# Design review: an antibody Fv against an Azospirillum LexA-domain protein

The target is a LexA repressor DNA-binding domain-containing protein from Azospirillum.

Target sequence: MAQTIRQLRARNIVLEAEVERLKAALAVKEPKRPTRAGLTPKQRLLLDFIVRYQSEHRGVSPSFDEMAHAIGLASKSGVHRLIEGLVERGALERLPNQARALQVVTGPSHGDANG

Starting Fv, numbered sequentially along each chain: VH: EVQLQESGPSLVKPSQTLSLTCSVTGDSVTSNYWSWIRKFPGNKLEYMGYIFAGGYKGYHPSLKSRISITRDTSKNQHYLQLSSVTTEDTATYYCANSYEGYWGEGTLVTVSA VL: DIVLTQSPATLSVTPGDSVSLSCRASQSVIDFLHWYQQKSHESPRLLIKYASTLQSGIPSRFSGSGSGTDFTLSINSVETEDFGMYFCQQSWGKISTFGGGTKLEIK

Folding the sequences together gives this model.
């Protein structure tokens, strides 16, 4: 029991040091610049829908059918192209191995050389 | 060029329903999502709600029991209905598109007995 | 609701001065923060979208900065047409909200 507690405290110290090291490394890493300003009207419309939907649904992404319906497109292929554009511009990212898992890019915008 | 114009009554009695129309020219109501915003005496702005092209909508929680936002794509219009109004609903009402930041001219609605 | 607190409430300046207006959010809105100008008897006019992106047709003397909870609108060399009310707006929460405004007035 006493050795187990000592081992956990020692591991916690190591983990806390590793967390601080990773925070420092992350702070040096140049953030991905969001391209929300360069979005087409349809891309902005879709981004705002995703934000509203996720806020109402505890972060769950809308389906492609729901996105198409919400923004007035006849098919999911138009949504797919808009999502590709949003990802290319850095406004969204796909989570790996998760269908319909989209994340609004939330990286810091300070330190952006473009302004 | 996108233009928005609010229309409706300027005077409404307490307990009645306020009904306003936003007419859109230069864009389709299916090309954007549209909002209703009001400015109270004292320059305080309140975002009342929005409607997406396909009809997905959201409302301010304090208004949810009394508000309805709808659209008619054939007329290129969207609408605000606010039921059971009181003098606290006296404000200038604006319609707006959310992406280009265009606002209508605004219409003053006075709620008075 | 995400509360936006603008300061100062009133800012008195002489044309040619450079000024900064503050907007602070009660929780992070990332960069979903927009700035509007409203002059007397006019509708609001979008100046800055997504914290730092200048809207088309807005003079380059306007700029925006910040992310998360702290945001600034800057006006370099204020001109006489710049006097009026300035509002911040967030579009990250369940419903959008506005700050209480800053009045920019001539000294």

Every structure and every effect on binding here is computed, a call based on how a predictive model judges the interface, and none is measured.

## The heavy-chain loops and the target helices

The first design combines heavy-chain Y99W with light-chain T53Y and G93R, and per the model it probably leaves recognition of the target intact. In CDR-H3, Tyr99 lies against target Arg44 and Asp48, whereas the larger tryptophan meets Leu45 instead. Light-chain Tyr53 keeps the threonine's contact with target Ala37 and extends to Gly38, while light-chain Arg93 only grazes target Ser55. Heavy-chain Tyr50 and Tyr56 also gain hydrogen bonds to target Glu56. These additions bring no net benefit, and the starting Fv remains the parent.

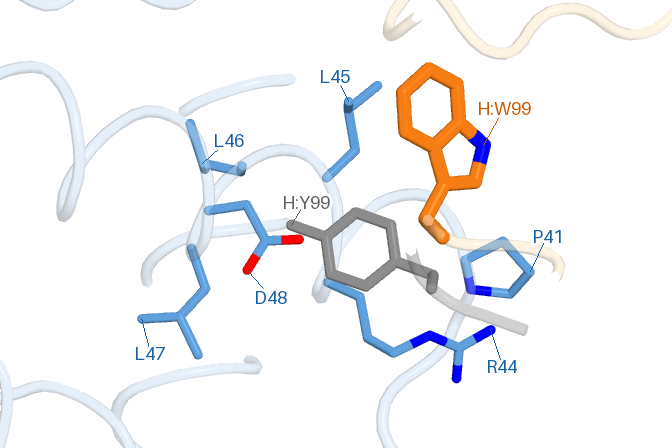
Heavy-chain Y99W is shown near target Arg44, Leu45 and Asp48, with the old side chain in gray, the new one in orange and target residues in blue. Only one of the repeated predictions is pictured each time, with dashes for its possible hydrogen bonds; the description keeps to bonds found in a majority of the models.

The predicted affinity conferred by heavy-chain Y99F alone roughly equals that of the parent. Without its hydroxyl, the ring still rests on target Asp48 but loses contact with Arg44. Neither the hydroxyl nor that contact seems to matter much, and the mutation is set aside.

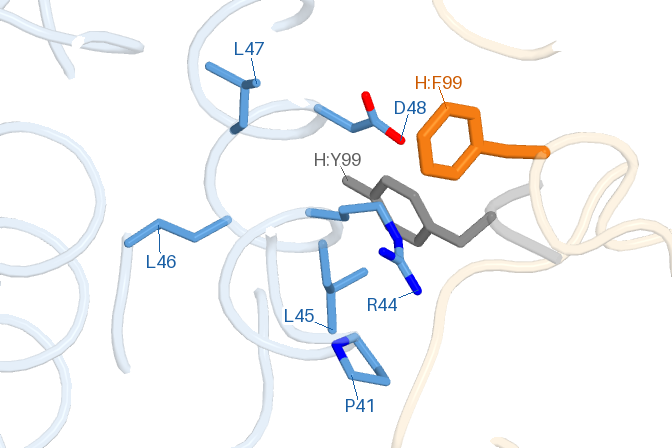
Heavy-chain Y99F is shown beside target Pro41 and the helical stretch from Arg44 to Asp48.

Judged against the parent, heavy-chain A53P confers improved predicted binding. The CDR-H2 alanine makes a hydrogen bond from its backbone to that of target Ala70. Proline, which has no amide hydrogen, gives up this bond and sets its ring against target Leu45 and Ile71. The nonpolar contact plausibly outweighs the lost bond, and proline may also steady the loop. This design becomes the parent.

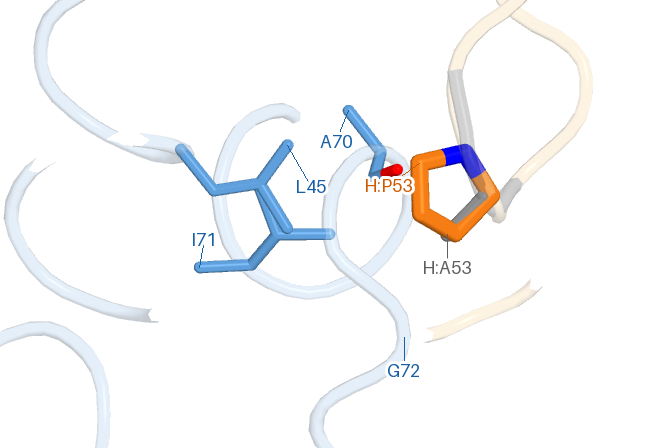
Heavy-chain A53P is shown with target Leu45, Ala70, Ile71 and Gly72.

Due to heavy-chain Y33K and G54L together with light-chain I30L, the modelled interaction is severely undermined. Heavy-chain Tyr33 lies against target Leu45 and Asp48 and hydrogen-bonds to the latter. Lysine forms a salt bridge with Asp48, but leaves Leu45 and brings a positive charge close to target Arg52. Heavy-chain Leu54 touches target His69 and Gly72, without the glycine's backbone hydrogen bonds to His69 and Ala70. Light-chain Leu30 meets target Thr106 as the isoleucine does. Charge repulsion and the lost backbone bonds are both credible causes, which this design cannot separate. The parent stays.

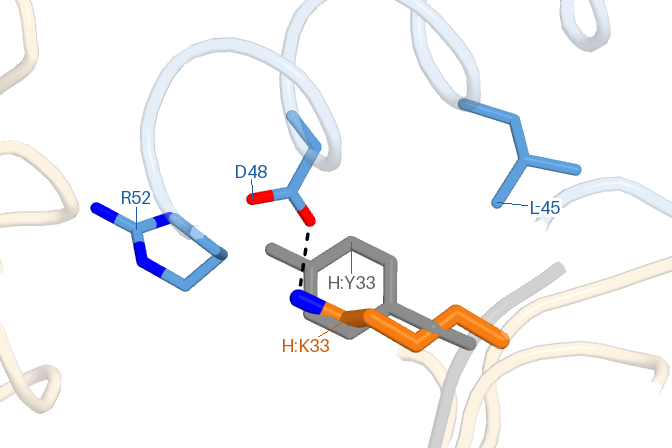
Heavy-chain Y33K is shown with target Leu45, Asp48 and Arg52.

## The light chain at the target's Arg36 loop

Introducing light-chain T53E is expected to leave binding essentially intact. The CDR-L2 glutamate keeps the contact with target Ala37 and reaches the backbone of Gly38 to form a hydrogen bond. Elsewhere, heavy-chain Glu100 loses its salt bridge with target Arg44, so gain and loss may cancel. The parent is unchanged.

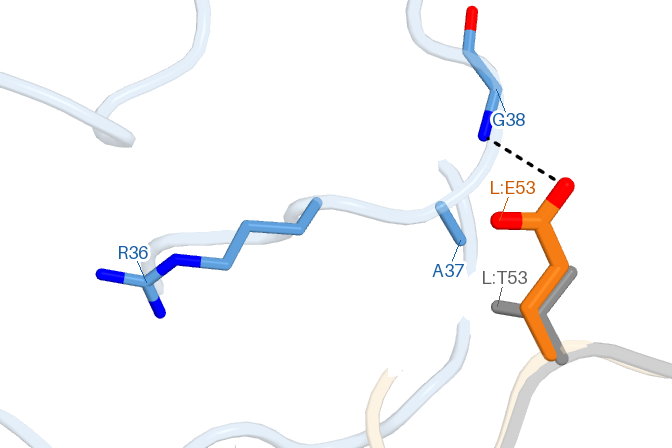
Light-chain T53E is shown with target Arg36, Ala37 and Gly38, with the old binder laid onto the new pose.

Computed against the parent, light-chain F32Y comes out flat for binding. The CDR-L1 phenylalanine touches target Arg36, Val51 and Val104, and tyrosine retains Arg36 and Val51. Light-chain Tyr50 also loses its hydrogen bond to target Asp48. The added hydroxyl appears tolerable in this parent but offers no advantage, and it is not kept.

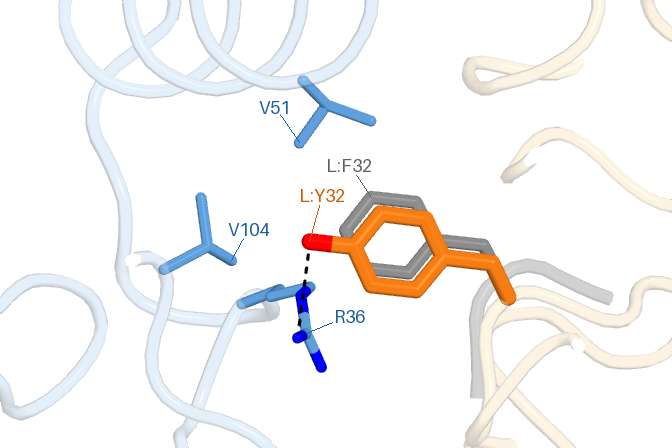
Light-chain F32Y is shown among target Arg36, Val51 and Val104.

## CDR-H3 and the helix bearing target Asp48

The next design joins heavy-chain S98E and Y99F with light-chain T53E, and per the model it probably enhances recognition of the target. Heavy-chain Ser98 has no stable target contact, whereas glutamate forms a salt bridge with target Arg52. Heavy-chain Phe99 rests on target Asp48 where the tyrosine touches Arg44, and light-chain Glu53 again bonds to the backbone of target Gly38. Heavy-chain Tyr33 trades its packing against target Leu45 and Asp48 for packing and a hydrogen bond with Arg52, and heavy-chain Pro53 adds contact with target Ala70.

Y99F and T53E are each neutral when tried singly, which makes the new salt bridge an attractive explanation. S98E is not tested alone, however, so the gain belongs to the combination. All three mutations pass into the new parent.

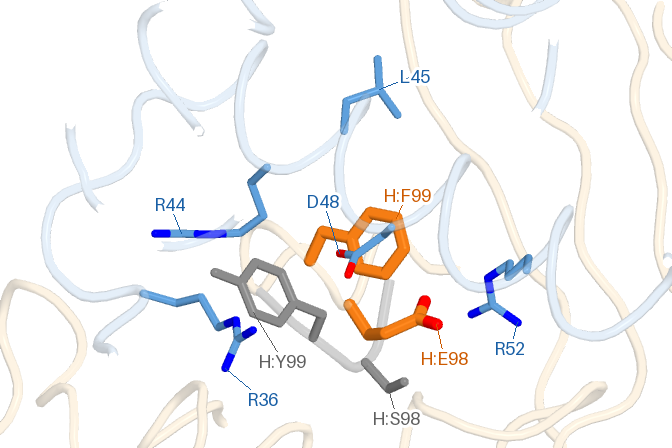
Heavy-chain S98E and Y99F are shown with target Arg44, Leu45, Asp48 and Arg52.

The predicted affinity conferred by heavy-chain E100Y trails that of the parent. Glu100 now sits against target Pro41, and tyrosine keeps that contact while adding a hydrogen bond to the proline's backbone. Yet heavy-chain Tyr33 loses its hydrogen bond to target Arg52, and light-chain Glu53 loses its bond to target Gly38. The bulky ring may win a local bond by disturbing the wider fit. Glu100 stays.

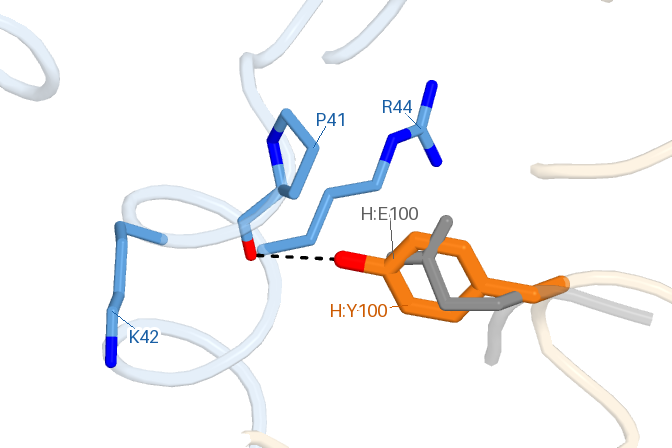
Heavy-chain E100Y is shown with target Pro41, Lys42 and Arg44.

Judged against the parent, heavy-chain F99L confers no appreciable change in predicted binding. Leucine only brushes target Asp48, where the phenylalanine ring rests, which suggests that this position does not need an aromatic residue. The hydrogen bond from heavy-chain Tyr33 to target Arg52 disappears here too, so its loss alone is unlikely to explain the E100Y result. The parent keeps Phe99.

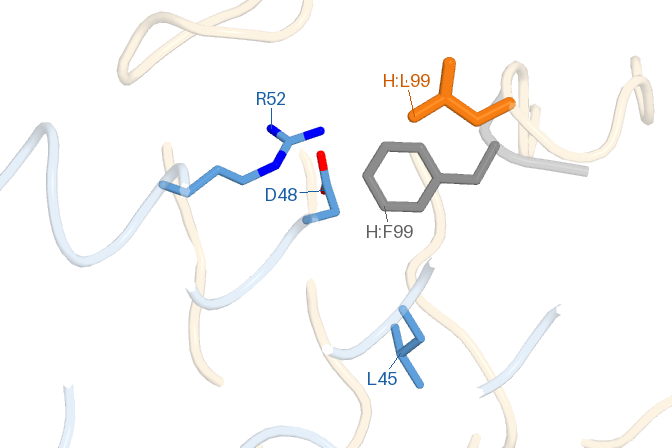
Heavy-chain F99L is shown with target Leu45, Asp48 and Arg52.

## The light-chain aromatics at target Val51 and Val104

Due to light-chain I30K, F32Y and W92F, the computed interaction is weakened. Lys30 preserves the contact with target Thr106. Tyr32 hydrogen-bonds to target Arg36 but loses the phenylalanine's packing against Arg36 and Leu47. In CDR-L3, Trp92 spans target Val51 and Val104, while the smaller phenylalanine reaches only Val51. Poorer coverage of this nonpolar patch may contribute, though no single mutation can be blamed. None is carried forward.

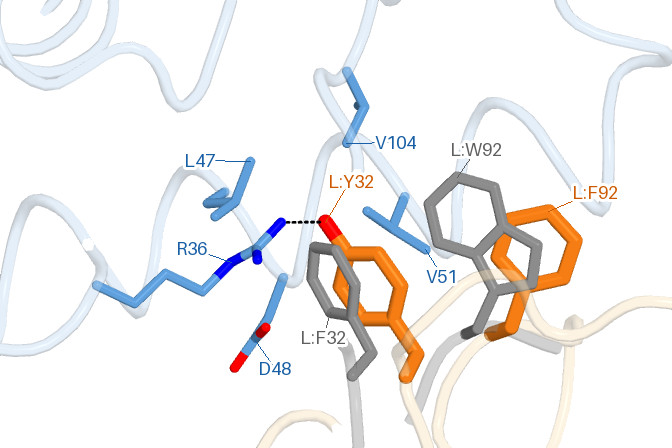
Light-chain F32Y and W92F are shown with target Arg36, Leu47, Val51 and Val104.

Introducing light-chain F32Y by itself into the current parent is predicted to lower binding. Tyrosine keeps contact with target Arg36, Val51 and Val104 and adds a hydrogen bond to Arg36. It loses Leu47, however, and light-chain Glu53 no longer bonds to target Gly38. The earlier parent, in which F32Y is neutral, has neither of those contacts to lose, which may explain the difference. Phe32 stays.

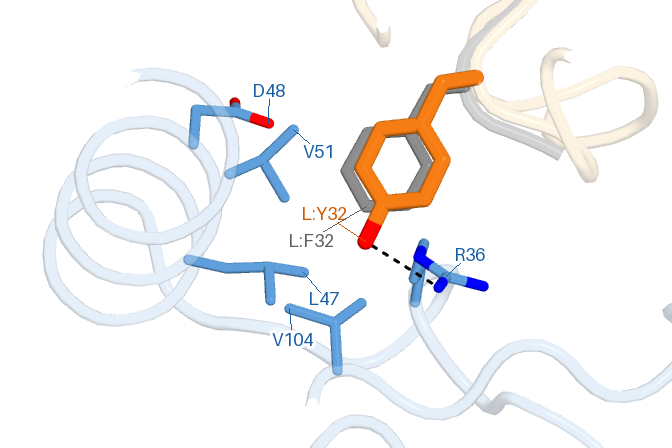
Light-chain F32Y is shown with target Arg36, Leu47, Asp48, Val51 and Val104.

Computed against the parent, heavy-chain N32G with light-chain F32Y and W92F is about level for binding. Heavy-chain Asn32 has no lasting target contact, and glycine there only skims target Leu45. Both new light-chain rings rest on target Val51 and lose Val104, while Phe92 gains a backbone hydrogen bond to target Ser55. The heavy chain also resettles, with Tyr33 meeting target Asp48, Tyr56 meeting target Ala70 and Phe99 shifting to target Pro41. A more flexible CDR-H1 might allow compensation, but the contacts do not clearly explain the result. The parent is retained.

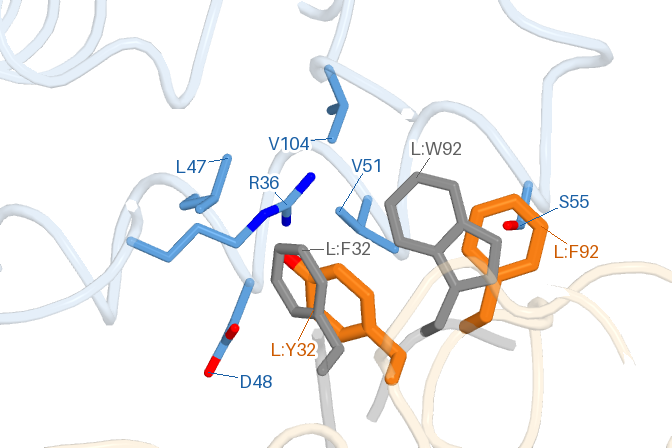
Light-chain F32Y and W92F are shown with target Arg36, Val51, Ser55 and Val104.

Per the model, pairing light-chain F32Y and W92F with heavy-chain E100Y probably impairs recognition of the target. Heavy-chain Tyr100 scarcely reaches target Pro41, which the glutamate contacts. Both light-chain rings again lose target Val104, and Tyr32 also loses Leu47. Light-chain Glu53 lets go of target Ala37 and Gly38. The result agrees with the separate losses from E100Y and F32Y in this parent and says little about W92F itself. The design is dropped.

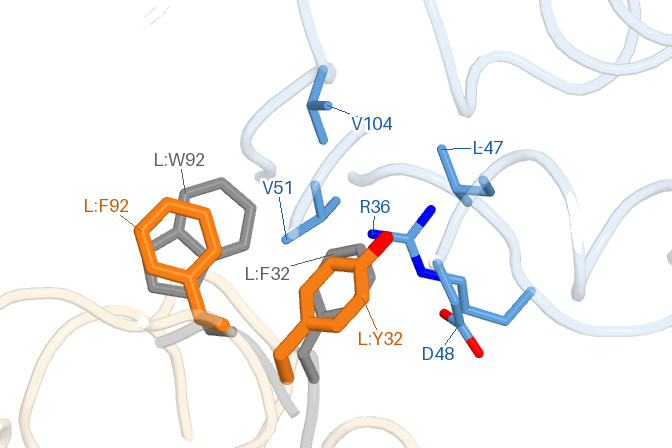
Light-chain F32Y and W92F are shown beside target Arg36, Leu47, Asp48, Val51 and Val104.

## The CDR2 loops and CDR-L3, from target Arg44 to Glu56

The modelled affinity conferred by light-chain K49L, Y50H and I95L about matches that of the parent. Leucine at framework position 49 keeps the contact with target Arg44 and removes a positive charge beside it. Histidine at 50 retains target Arg36 but gives up the tyrosine's contact with Arg44 and its hydrogen bond to Asp48. Position 95 goes from grazing target Arg52 to making no consistent contact. Relief of repulsion may balance the losses, or these changes may each matter little. The parent stands.

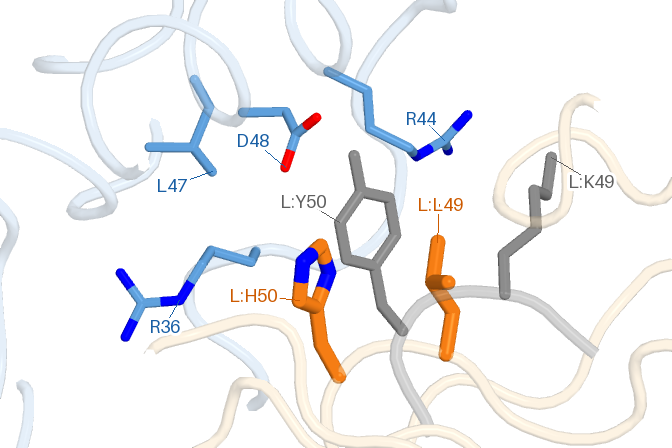
Light-chain K49L and Y50H are shown with target Arg36, Arg44, Leu47 and Asp48.

Judged against the parent, heavy-chain F52K with light-chain K94S and S96D confers greatly diminished predicted binding. The model cannot place this Fv reliably, so only the old contacts offer clues. Heavy-chain Phe52 nestles against target Leu45, Asp48, Phe49 and Arg52. Light-chain Lys94 contacts target Ser55 and Glu56, and light-chain Ser96 lies at the fringe of target Arg52. Replacing a well-packed ring with a positive charge near an arginine is a plausible cause, but the light-chain mutations may share the blame. All three are discarded.

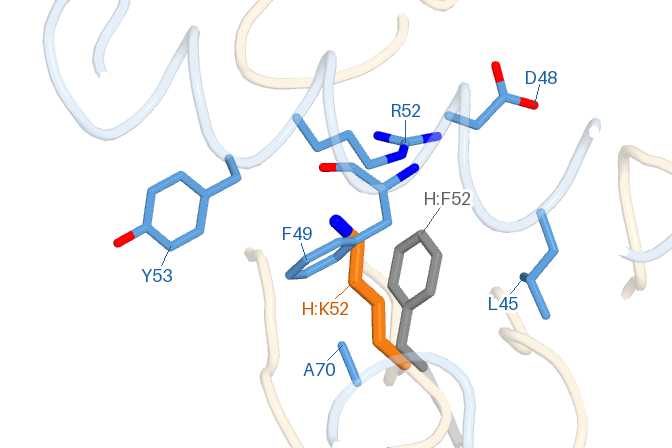
Heavy-chain F52K is shown with target Leu45, Asp48, Phe49 and Arg52, with the variant laid onto the earlier design's pose.

With light-chain K94H, the predicted interaction is essentially undisturbed. Histidine reproduces the lysine's backbone hydrogen bond to target Ser55 and its contact with Glu56, suggesting that neither depends on lysine in particular. The mutation is not adopted.

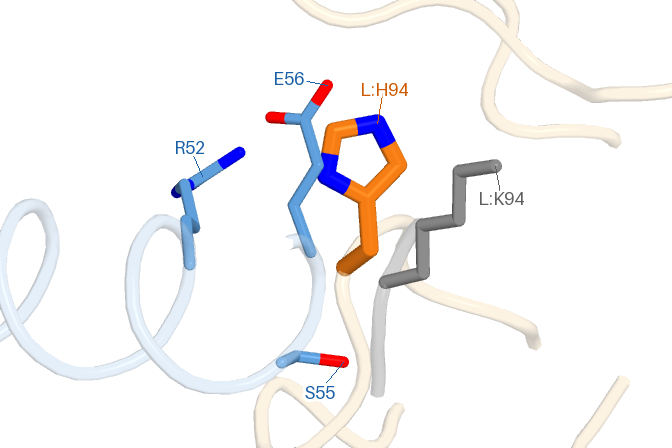
Light-chain K94H is shown with target Arg52, Ser55 and Glu56.

## The interface as a whole

The best design carries heavy-chain A53P, S98E and Y99F and light-chain T53E. Its predicted binding is far better than that of the starting Fv, and its interface is modelled with moderate confidence.

Final Fv: VH: EVQLQESGPSLVKPSQTLSLTCSVTGDSVTSNYWSWIRKFPGNKLEYMGYIFPGGYKGYHPSLKSRISITRDTSKNQHYLQLSSVTTEDTATYYCANEFEGYWGEGTLVTVSA VL: DIVLTQSPATLSVTPGDSVSLSCRASQSVIDFLHWYQQKSHESPRLLIKYASELQSGIPSRFSGSGSGTDFTLSINSVETEDFGMYFCQQSWGKISTFGGGTKLEIK

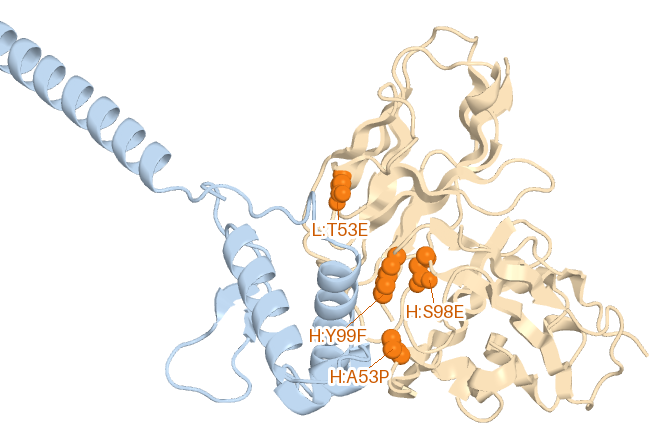
The whole final complex is shown with the target in pale blue, the binder in pale orange and the side chains that differ from the start as orange spheres.

The predictions favor a binder that covers two nonpolar patches and surrounds target Arg52 with suitable partners. At the patch formed by target Leu45, Phe49, Ala70 and Ile71, they favor an aromatic ring at heavy-chain 52 and proline at 53, followed by a glycine whose backbone bonds to the target. At target Leu47, Val51 and Val104, they favor phenylalanine at light-chain 32, accompanied in the best design by Trp92. Around target Arg52, the preferred arrangement has an acidic side chain at heavy-chain 98 and tyrosines at heavy-chain 33, 47 and 50. Light-chain Asp31 and Glu53 add polar contacts to the target's Arg36–Gly38 loop.

Heavy-chain 99 accepts aromatic residues or leucine, and light-chain 94 accepts histidine. The predictions argue against tyrosine at heavy-chain 100 and, in the final background, at light-chain 32, even where it adds a hydrogen bond. They also caution against lysine in place of the heavy-chain aromatics near target Arg52 and against bulk at heavy-chain 54, although that evidence comes only from combined mutations.